# Mutating an antibody Fv against a Bacillus ArsR-type domain

The surface this antibody Fv covers belongs to an HTH arsR-type domain-containing protein from Bacillus. It spans two helical stretches and the neighbouring strands and loops, mixing numerous lysines with some acidic and hydrophobic side chains. All structures and binding effects here are computed predictions, with no laboratory measurement behind them.

Target sequence: MTNVFHMEPNEFERISEILRVLAHPVRLRIVHQLIKKKFLNVSELQQFLSMPQSTVSQHLSKLKTHKVVAYERKGLEVFYRVDNEKVKQTLKILTC

Starting Fv: VH: EVQLVESGGGLVQPGGSLRLSCAASGLISDDYWMSWVRQAPGKGLEWVSVFYDENDKKNADSVKGRFTISRDNSKNTLYLQMNSLRAEDTAVYYCARLEPFTDKEVWGQGTTVTVSS VL: DIQMTQSPSSLSASVGDRVTITCRASQSISKYLNWYQQKPGKAPKLLIYAASSLQSGVPSRFSGSGSGTDFTLTISSLQPEDFAIYYCQEFSGGSSLGTFGPGTKVDIK

Backbone model:
Amino acid sequence: MTNVFHMEPNEFERISEILRVLAHPVRLRIVHQLIKKKFLNVSELQQFLSMPQSTVSQHLSKLKTHKVVAYERKGLEVFYRVDNEKVKQTLKILTC
Amino acid sequence: EVQLVESGGGLVQPGGSLRLSCAASGLISDDYWMSWVRQAPGKGLEWVSVFYDENDKKNADSVKGRFTISRDNSKNTLYLQMNSLRAEDTAVYYCARLEPFTDKEVWGQGTTVTVSS
Amino acid sequence: DIQMTQSPSSLSASVGDRVTITCRASQSISKYLNWYQQKPGKAPKLLIYAASSLQSGVPSRFSGSGSGTDFTLTISSLQPEDFAIYYCQEFSGGSSLGTFGPGTKVDIK
């Protein structure tokens, strides 16, 4: 209740973008695995999800662009994670 | 609230074996990370082993090849099998449960392992 | 491997003092640093996760800051129950609990 009275209109635009990006079964699965495993590269996600690398990379790009996932370069590899606490709580609610 | 209770500590000679148990009052399913963390007398904390699921377990380098973490879901119990014990393994051993979605942690009270001739 | 250092190793302070403890990582760990409090004979208690997020039930006098390699735990007004050892822990590896710092002991003056 408290947050409704203190939310700016641009906050609803950002929330809408996050929900729109999450509204895809593959992206939901990617986000879920990243929360459970904390820190994965594309190879590991491909293995856990049993999907082609190109498919995983395309969806990661969308998640990254909309800042649903964060990433960090470690040597020659890029690792992804979910830092957004609201996304983590949303996935917990939806997957329990 | 989930509570964790460790047991199985004691005095053992170098080269000996012990099995630690961590009994949980709640779920320790694949939705939680289960781990062992130890603290040598007068020293800091050291991560020892973590159980993510049956296919994803990890040991610290200091215990690789000697310690094996396992979980029995029917008993809500985490185990640490410790073989080839050394004096430097002397410590209080804590069991901990981490919930990845919330970053909440629950810790046990610890069980003491003393490796001495 | 990431090495963690803490400073000071110990300090003495009076109730009501502002206390600052620092933690340094040997390489960037972004914001993935936890702070724990441990009292004698007790298990560690998580105070702060992700450098600055206060764990549920932890008093607001505790705060954390920092990113990259340098991190700070601050107790704004020290209380009698705050005399303990404080550990930082990096949590940047994803598949492990990570490395703890050596600890900072906070004693009564």

Binder residues are labelled VH or VL and numbered sequentially along each chain, without an antibody numbering scheme. Each step is made on the best design so far and compared with it.

## Step 1: VH Asp56 to Ala

The prediction is that VH Asp56 to Ala greatly weakens binding. In CDR-H2, the aspartate forms a salt bridge with target Lys37. Alanine has no charge to offer that lysine, which probably explains why the variant cannot be placed reliably on the target. Aspartate stays.

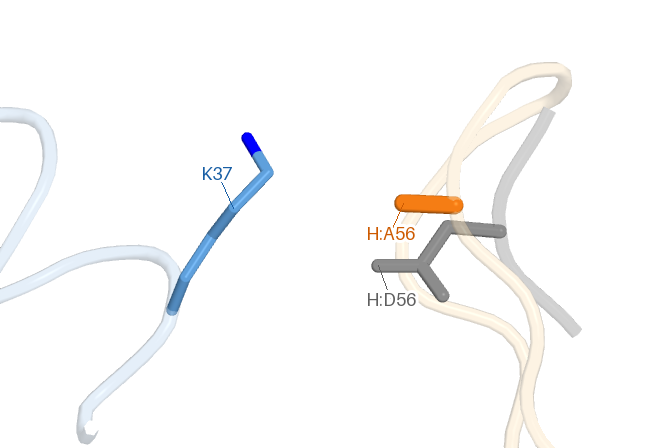
VH Asp56 to Ala beside target Lys37, with the old side chain gray, the new one orange and the target blue. Here and below, any dashes link polar atoms that lie close in one sampled model; the text goes by what most predictions agree on, which may be fewer bonds.

## Step 2: VL Ser92 to Leu

So, VL Ser92 to Leu versus the best design so far: they are predicted to bind about the same. This CDR-L3 position trades a backbone hydrogen bond to target Lys74 for packing against target Phe39 and Lys74. Elsewhere, VH Asp30 gains a backbone hydrogen bond to target Lys36, and VL Lys31 a salt bridge to target Asp83. The added contacts bring no clear advantage, so the mutation is set aside.

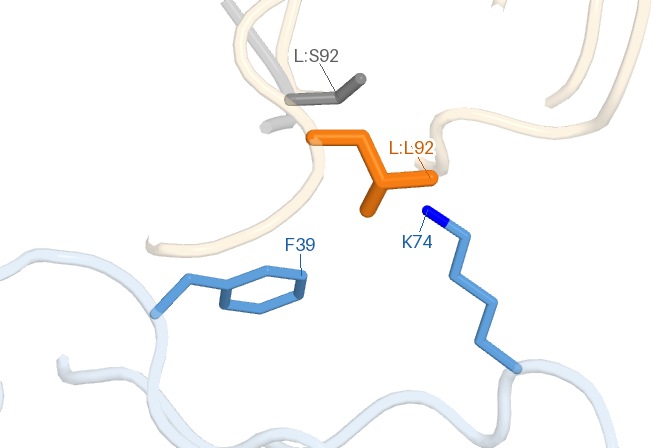
VL Ser92 to Leu with target Phe39 and Lys74.

## Step 3: VH Phe101 to Glu

If VH Phe101 becomes Glu, the Fv is expected to bind far worse. This CDR-H3 ring nestles among target His32, Ile35, Lys36, Leu91 and Lys92. Lysines might seem to invite an acid, but their long hydrocarbon stems also make good nonpolar packing surfaces. Glutamate presumably cannot replace the ring there, and no dependable complex emerges. Phenylalanine stays.

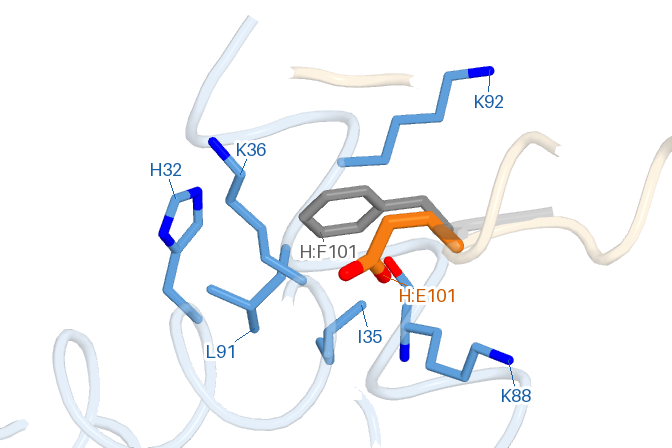
VH Phe101 to Glu, overlaid on the earlier pose among target His32, Ile35, Lys36, Leu91 and Lys92.

## Step 4: VL Ser30 to Gly and VL Lys31 to His

The binder is altered by VL Ser30 to Gly and VL Lys31 to His, and its predicted grip loosens sharply. In CDR-L1, the serine has no consistent target contact, while the lysine rests against target Asp83. The variant's placement is uncertain. Glycine may make the loop too flexible, or the mostly neutral histidine may suit an acidic neighbour less well. The two cannot be separated here, and neither is kept.

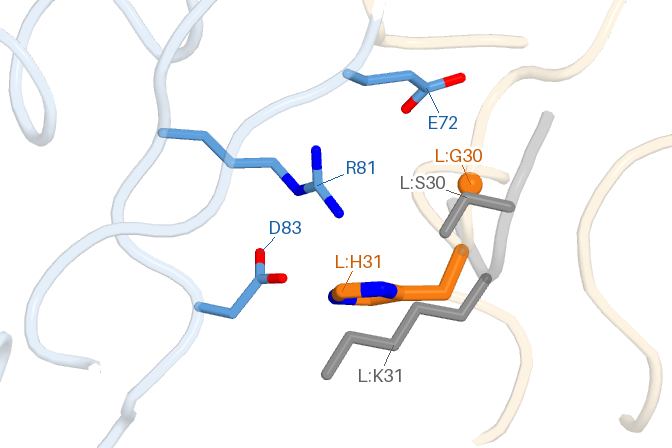
VL Ser30 to Gly and Lys31 to His near target Glu72, Arg81 and Asp83.

## Step 5: VH Asp103 to Ser

With VH Asp103 to Ser, computed affinity falls far below that of the best design so far. The CDR-H3 aspartate bridges to target Lys38 and Lys88, although it also lies near the like-charged target Glu85. Serine yields no convincing binding mode, suggesting that the salt bridges matter more than any repulsion. Aspartate remains.

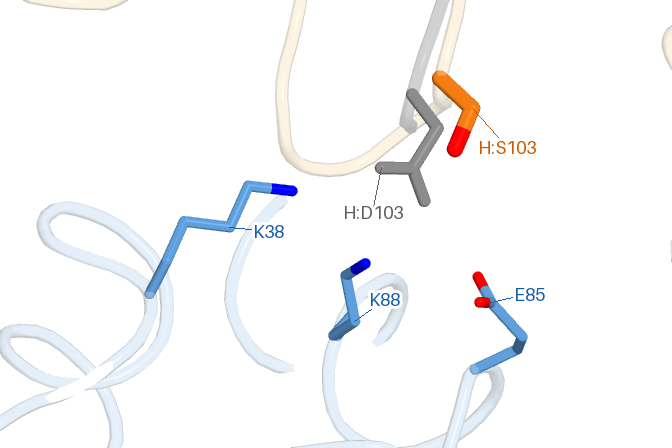
VH Asp103 to Ser, overlaid on the earlier pose with target Lys38, Glu85 and Lys88.

## Step 6: VH Asp31 to Asn and VL Ser92 to Leu

The expectation is that VH Asp31 to Asn together with VL Ser92 to Leu strengthens binding. In CDR-H1, the aspartate only grazes target Lys36, and the asparagine grazes both that residue and target Cys96. At VL position 92, the backbone hydrogen bond moves from target Lys74 to Arg81. VH Phe101 now reaches target Cys96 and VL Lys31 bridges to target Asp83, while VL Phe91 loses target Lys38.

Leucine alone makes little difference in step 2, so the gain seems to need the asparagine, by itself or in combination. Both mutations carry forward.

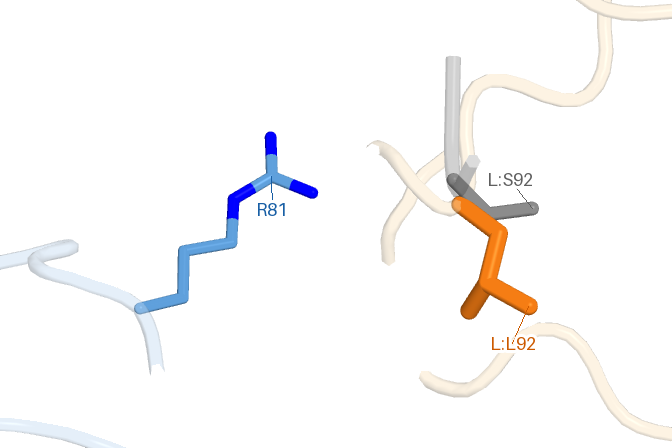
VL Ser92 to Leu beside target Arg81.

## Step 7: VH Asp103 to Gly

Set against the best design so far, the VH Asp103 to Gly variant is predicted to bind much more weakly. Like serine, glycine removes the carboxylate that pairs with target Lys38 and Lys88, and the Fv again finds no reliable position. Lost charge is the simplest explanation for both results, and aspartate is retained.

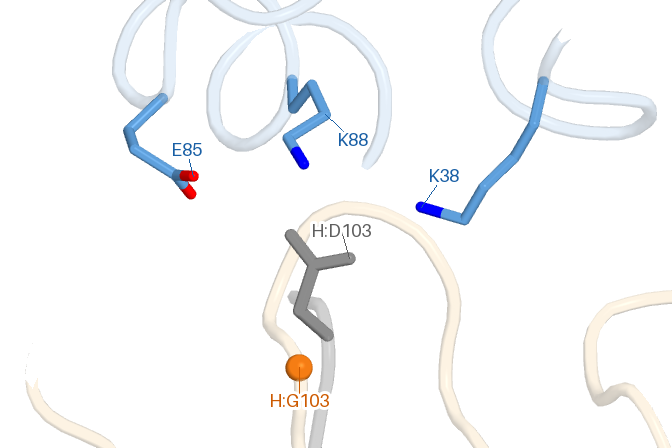
VH Asp103 to Gly, superimposed on the earlier pose near target Lys38, Glu85 and Lys88.

## Step 8: VL Tyr32 to Glu

If VL Tyr32 is changed to Glu, modelled binding gets worse. The CDR-L1 tyrosine lies against target Arg81 and Asp83 and hydrogen-bonds to the latter. Glutamate instead bridges to target Arg81 and touches Phe39. VH Asn31 settles against target Cys96, but VL Lys31 loses target Asp83, and VH Pro100 loses its backbone hydrogen bond to target Lys38. The new salt bridge apparently cannot repay those losses, so tyrosine stays.

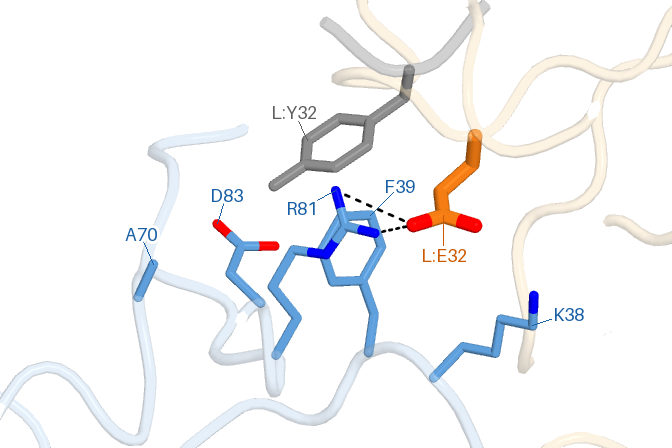
VL Tyr32 to Glu with target Lys38, Phe39, Arg81 and Asp83.

## Step 9: VH Pro100 to Thr

Altering the binder by VH Pro100 to Thr leaves its predicted grip about as it was. This CDR-H3 position keeps its backbone hydrogen bond to target Lys38, while its packing shifts from target Ile35 to Lys36. VH Phe101 gives up target Lys36, and VL Lys31 no longer packs against target Asp83. A backbone contact need not depend on one particular side chain, which may explain the tolerance. Without a gain, proline stays.

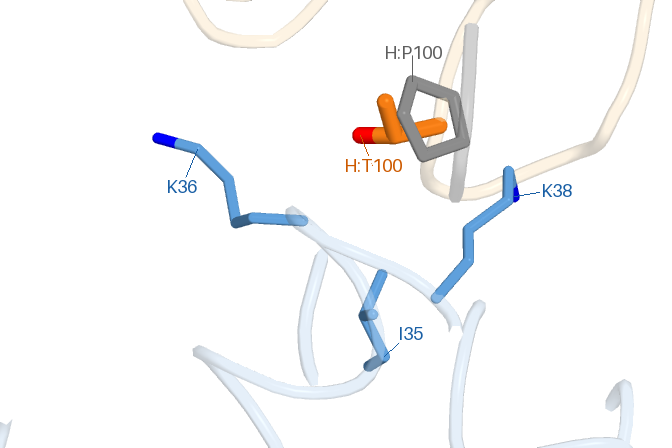
VH Pro100 to Thr with target Ile35, Lys36 and Lys38.

## Step 10: VH Asp53 to Tyr and VH Phe101 to Asp

For the variant with VH Asp53 to Tyr and VH Phe101 to Asp, computed affinity drops steeply. The first mutation removes a CDR-H2 salt bridge to target Lys37, and the second puts a short acid where the ring meets target Ile35, Leu91 and their neighbours. No trustworthy complex results. Either could be responsible, though the second echoes step 3. Both are discarded.

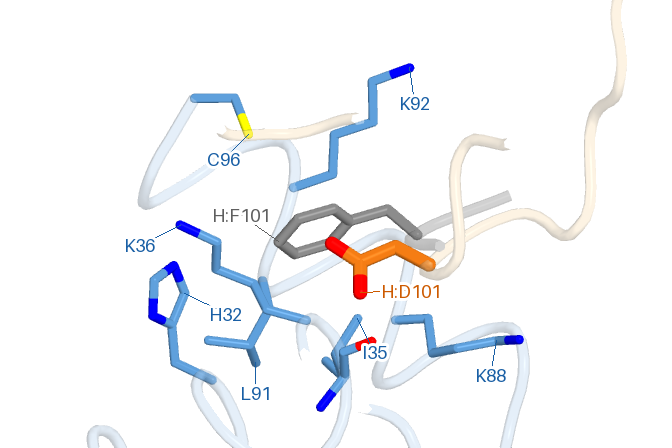
VH Phe101 to Asp, overlaid on the earlier pose among target His32, Ile35, Lys36, Leu91, Lys92 and Cys96.

## Step 11: VH Asp30 to Glu and VH Thr102 to Lys

The prediction is that VH Asp30 to Glu plus VH Thr102 to Lys weakens binding severely. The original residues only brush target Lys36 and Lys92, respectively, so lost contacts hardly explain why the variant has no settled placement. A new lysine near target Lys92 could be repelled, but it is not tested alone. Neither mutation is kept.

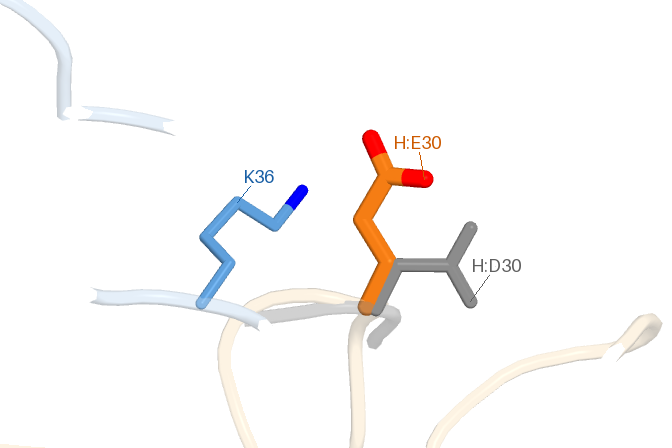
VH Asp30 to Glu, overlaid on the earlier pose beside target Lys36.

## Step 12: VH Asn31 to Glu and VL Tyr32 to Glu

So, VH Asn31 to Glu with VL Tyr32 to Glu versus the best design so far: the variant is predicted to bind far more weakly. VH Glu31 keeps only a glancing contact with target Cys96. VL Glu32 bridges to target Lys38 and Arg81, while VL Ser28 and Ser30 gain hydrogen bonds to target Glu72 and Arg81, respectively.

As in step 8, however, VL positions 31 and 32 let go of target Asp83, and VH Pro100 loses its hydrogen bond. The larger drop suggests that VH Glu31 adds a cost in this pairing. Both are dropped.

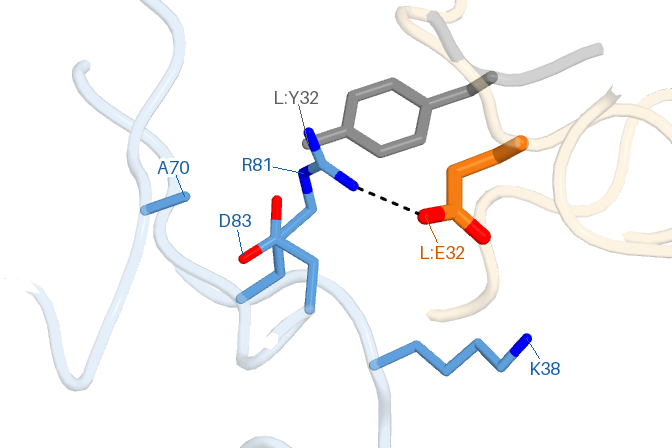
VL Tyr32 to Glu with target Lys38, Ala70, Arg81 and Asp83.

## Step 13: VH Tyr52 to Gln

If VH Tyr52 becomes Gln, the Fv is expected to bind better. The CDR-H2 tyrosine scarcely reaches target Lys37, whereas glutamine packs against it. VH Leu98 and VL Phe91 also close in on target Lys38, although VH Pro100 loses its backbone hydrogen bond there. A slimmer, flexible polar side chain may let both lysines seat more snugly. Glutamine carries forward.

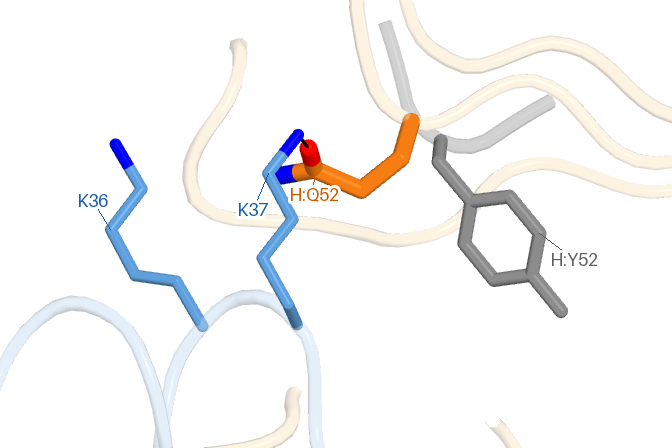
VH Tyr52 to Gln beside target Lys36 and Lys37.

## Step 14: VH Asn31 to Leu and VL Leu92 to Lys

The binder takes on VH Asn31 to Leu and VL Leu92 to Lys, and its modelled grip loosens. VH Leu31 makes fuller contact with target Cys96, but VH Phe101 loses that same partner. Where VL Leu92 leans on target Phe39 and Lys74 in the current design, lysine only skims target Phe39 and Arg81. VL Tyr32 also loses target Glu72. Poorer packing at either site could account for the result, and neither mutation is adopted.

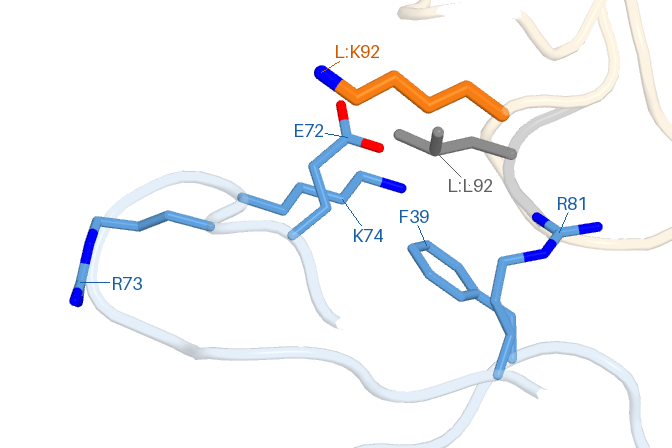
VL Leu92 to Lys near target Phe39, Glu72, Lys74 and Arg81.

## Step 15: VH Phe101 to Lys

With VH Phe101 to Lys, predicted affinity is far lower than for the best design so far. The ring's broad contact across both target helices gives way to a flexible, charged chain, and no credible docking remains. Since either charge fares badly here, the likely requirement is nonpolar bulk. Phenylalanine stays.

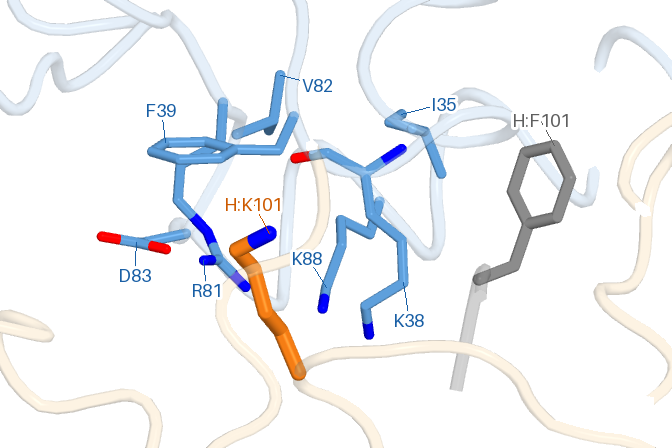
VH Phe101 to Lys, overlaid on the earlier pose with target Ile35, Lys38, Phe39, Arg81, Asp83 and Lys88.

## Step 16: VH Thr102 to Trp and VL Tyr32 to Gln

The expectation is that VH Thr102 to Trp with VL Tyr32 to Gln greatly weakens binding. The threonine lightly touches target Lys92, while the tyrosine covers target Glu72, Arg81 and Asp83 and hydrogen-bonds to the last. Tryptophan may crowd the interface, or glutamine may fail to replace the ring, but the variant's placement is too uncertain to say. Neither is kept.

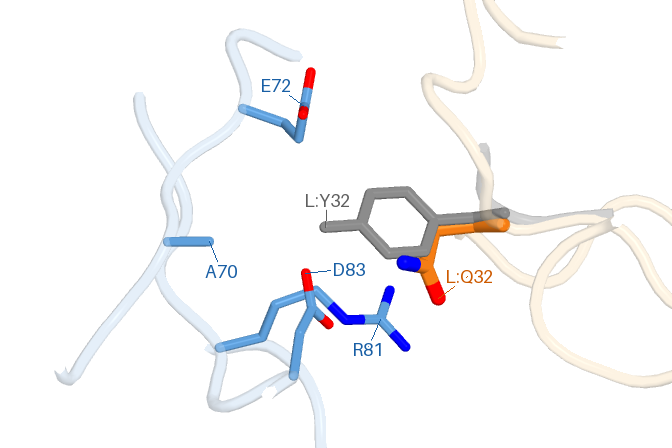
VL Tyr32 to Gln, overlaid on the earlier pose near target Ala70, Glu72, Arg81 and Asp83.

## The resulting design and what the target wants

The best design overall comes from step 13 and carries VH Asp31 to Asn, VH Tyr52 to Gln and VL Ser92 to Leu. It is predicted to bind far better than the starting Fv, with moderate confidence in the modelled interface.

Final Fv: VH: EVQLVESGGGLVQPGGSLRLSCAASGLISDNYWMSWVRQAPGKGLEWVSVFQDENDKKNADSVKGRFTISRDNSKNTLYLQMNSLRAEDTAVYYCARLEPFTDKEVWGQGTTVTVSS VL: DIQMTQSPSSLSASVGDRVTITCRASQSISKYLNWYQQKPGKAPKLLIYAASSLQSGVPSRFSGSGSGTDFTLTISSLQPEDFAIYYCQEFLGGSSLGTFGPGTKVDIK

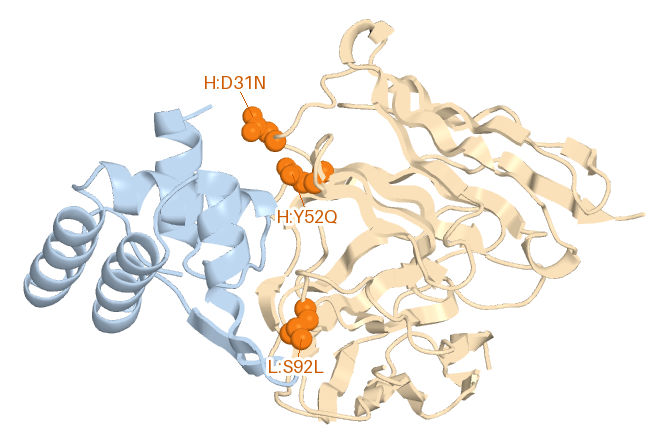
The whole final complex, with the target pale blue, the binder pale orange and the mutated side chains as orange spheres.

The predictions favor a hydrophobic anchor flanked by well-placed acids. VH Phe101 supplies the anchor against target Ile35, Leu91 and their neighbours. VH Asp53 and Asp56 pair with target Lys37, VH Asp103 with target Lys38 and Lys88, and VH Glu99 with target Lys92. Among these acids, single mutations support only VH Asp56 and Asp103 directly. VH Trp33, also untested, lies across target Lys37 and Lys38.

Around that core, the predictions favor neutral amides at VH positions 31 and 52, with VL Lys31 and the aromatic VL Tyr32 holding target Asp83. Leucine fits at VL position 92 without a demonstrated benefit of its own, and VH position 100 accepts proline or threonine.

They argue against putting a charge at VH position 101, removing the acids at VH positions 56 and 103, or trading VL Tyr32 for glutamate. Even on this lysine-rich surface, an added salt bridge can come with weaker predicted binding when existing packing and hydrogen bonds are lost.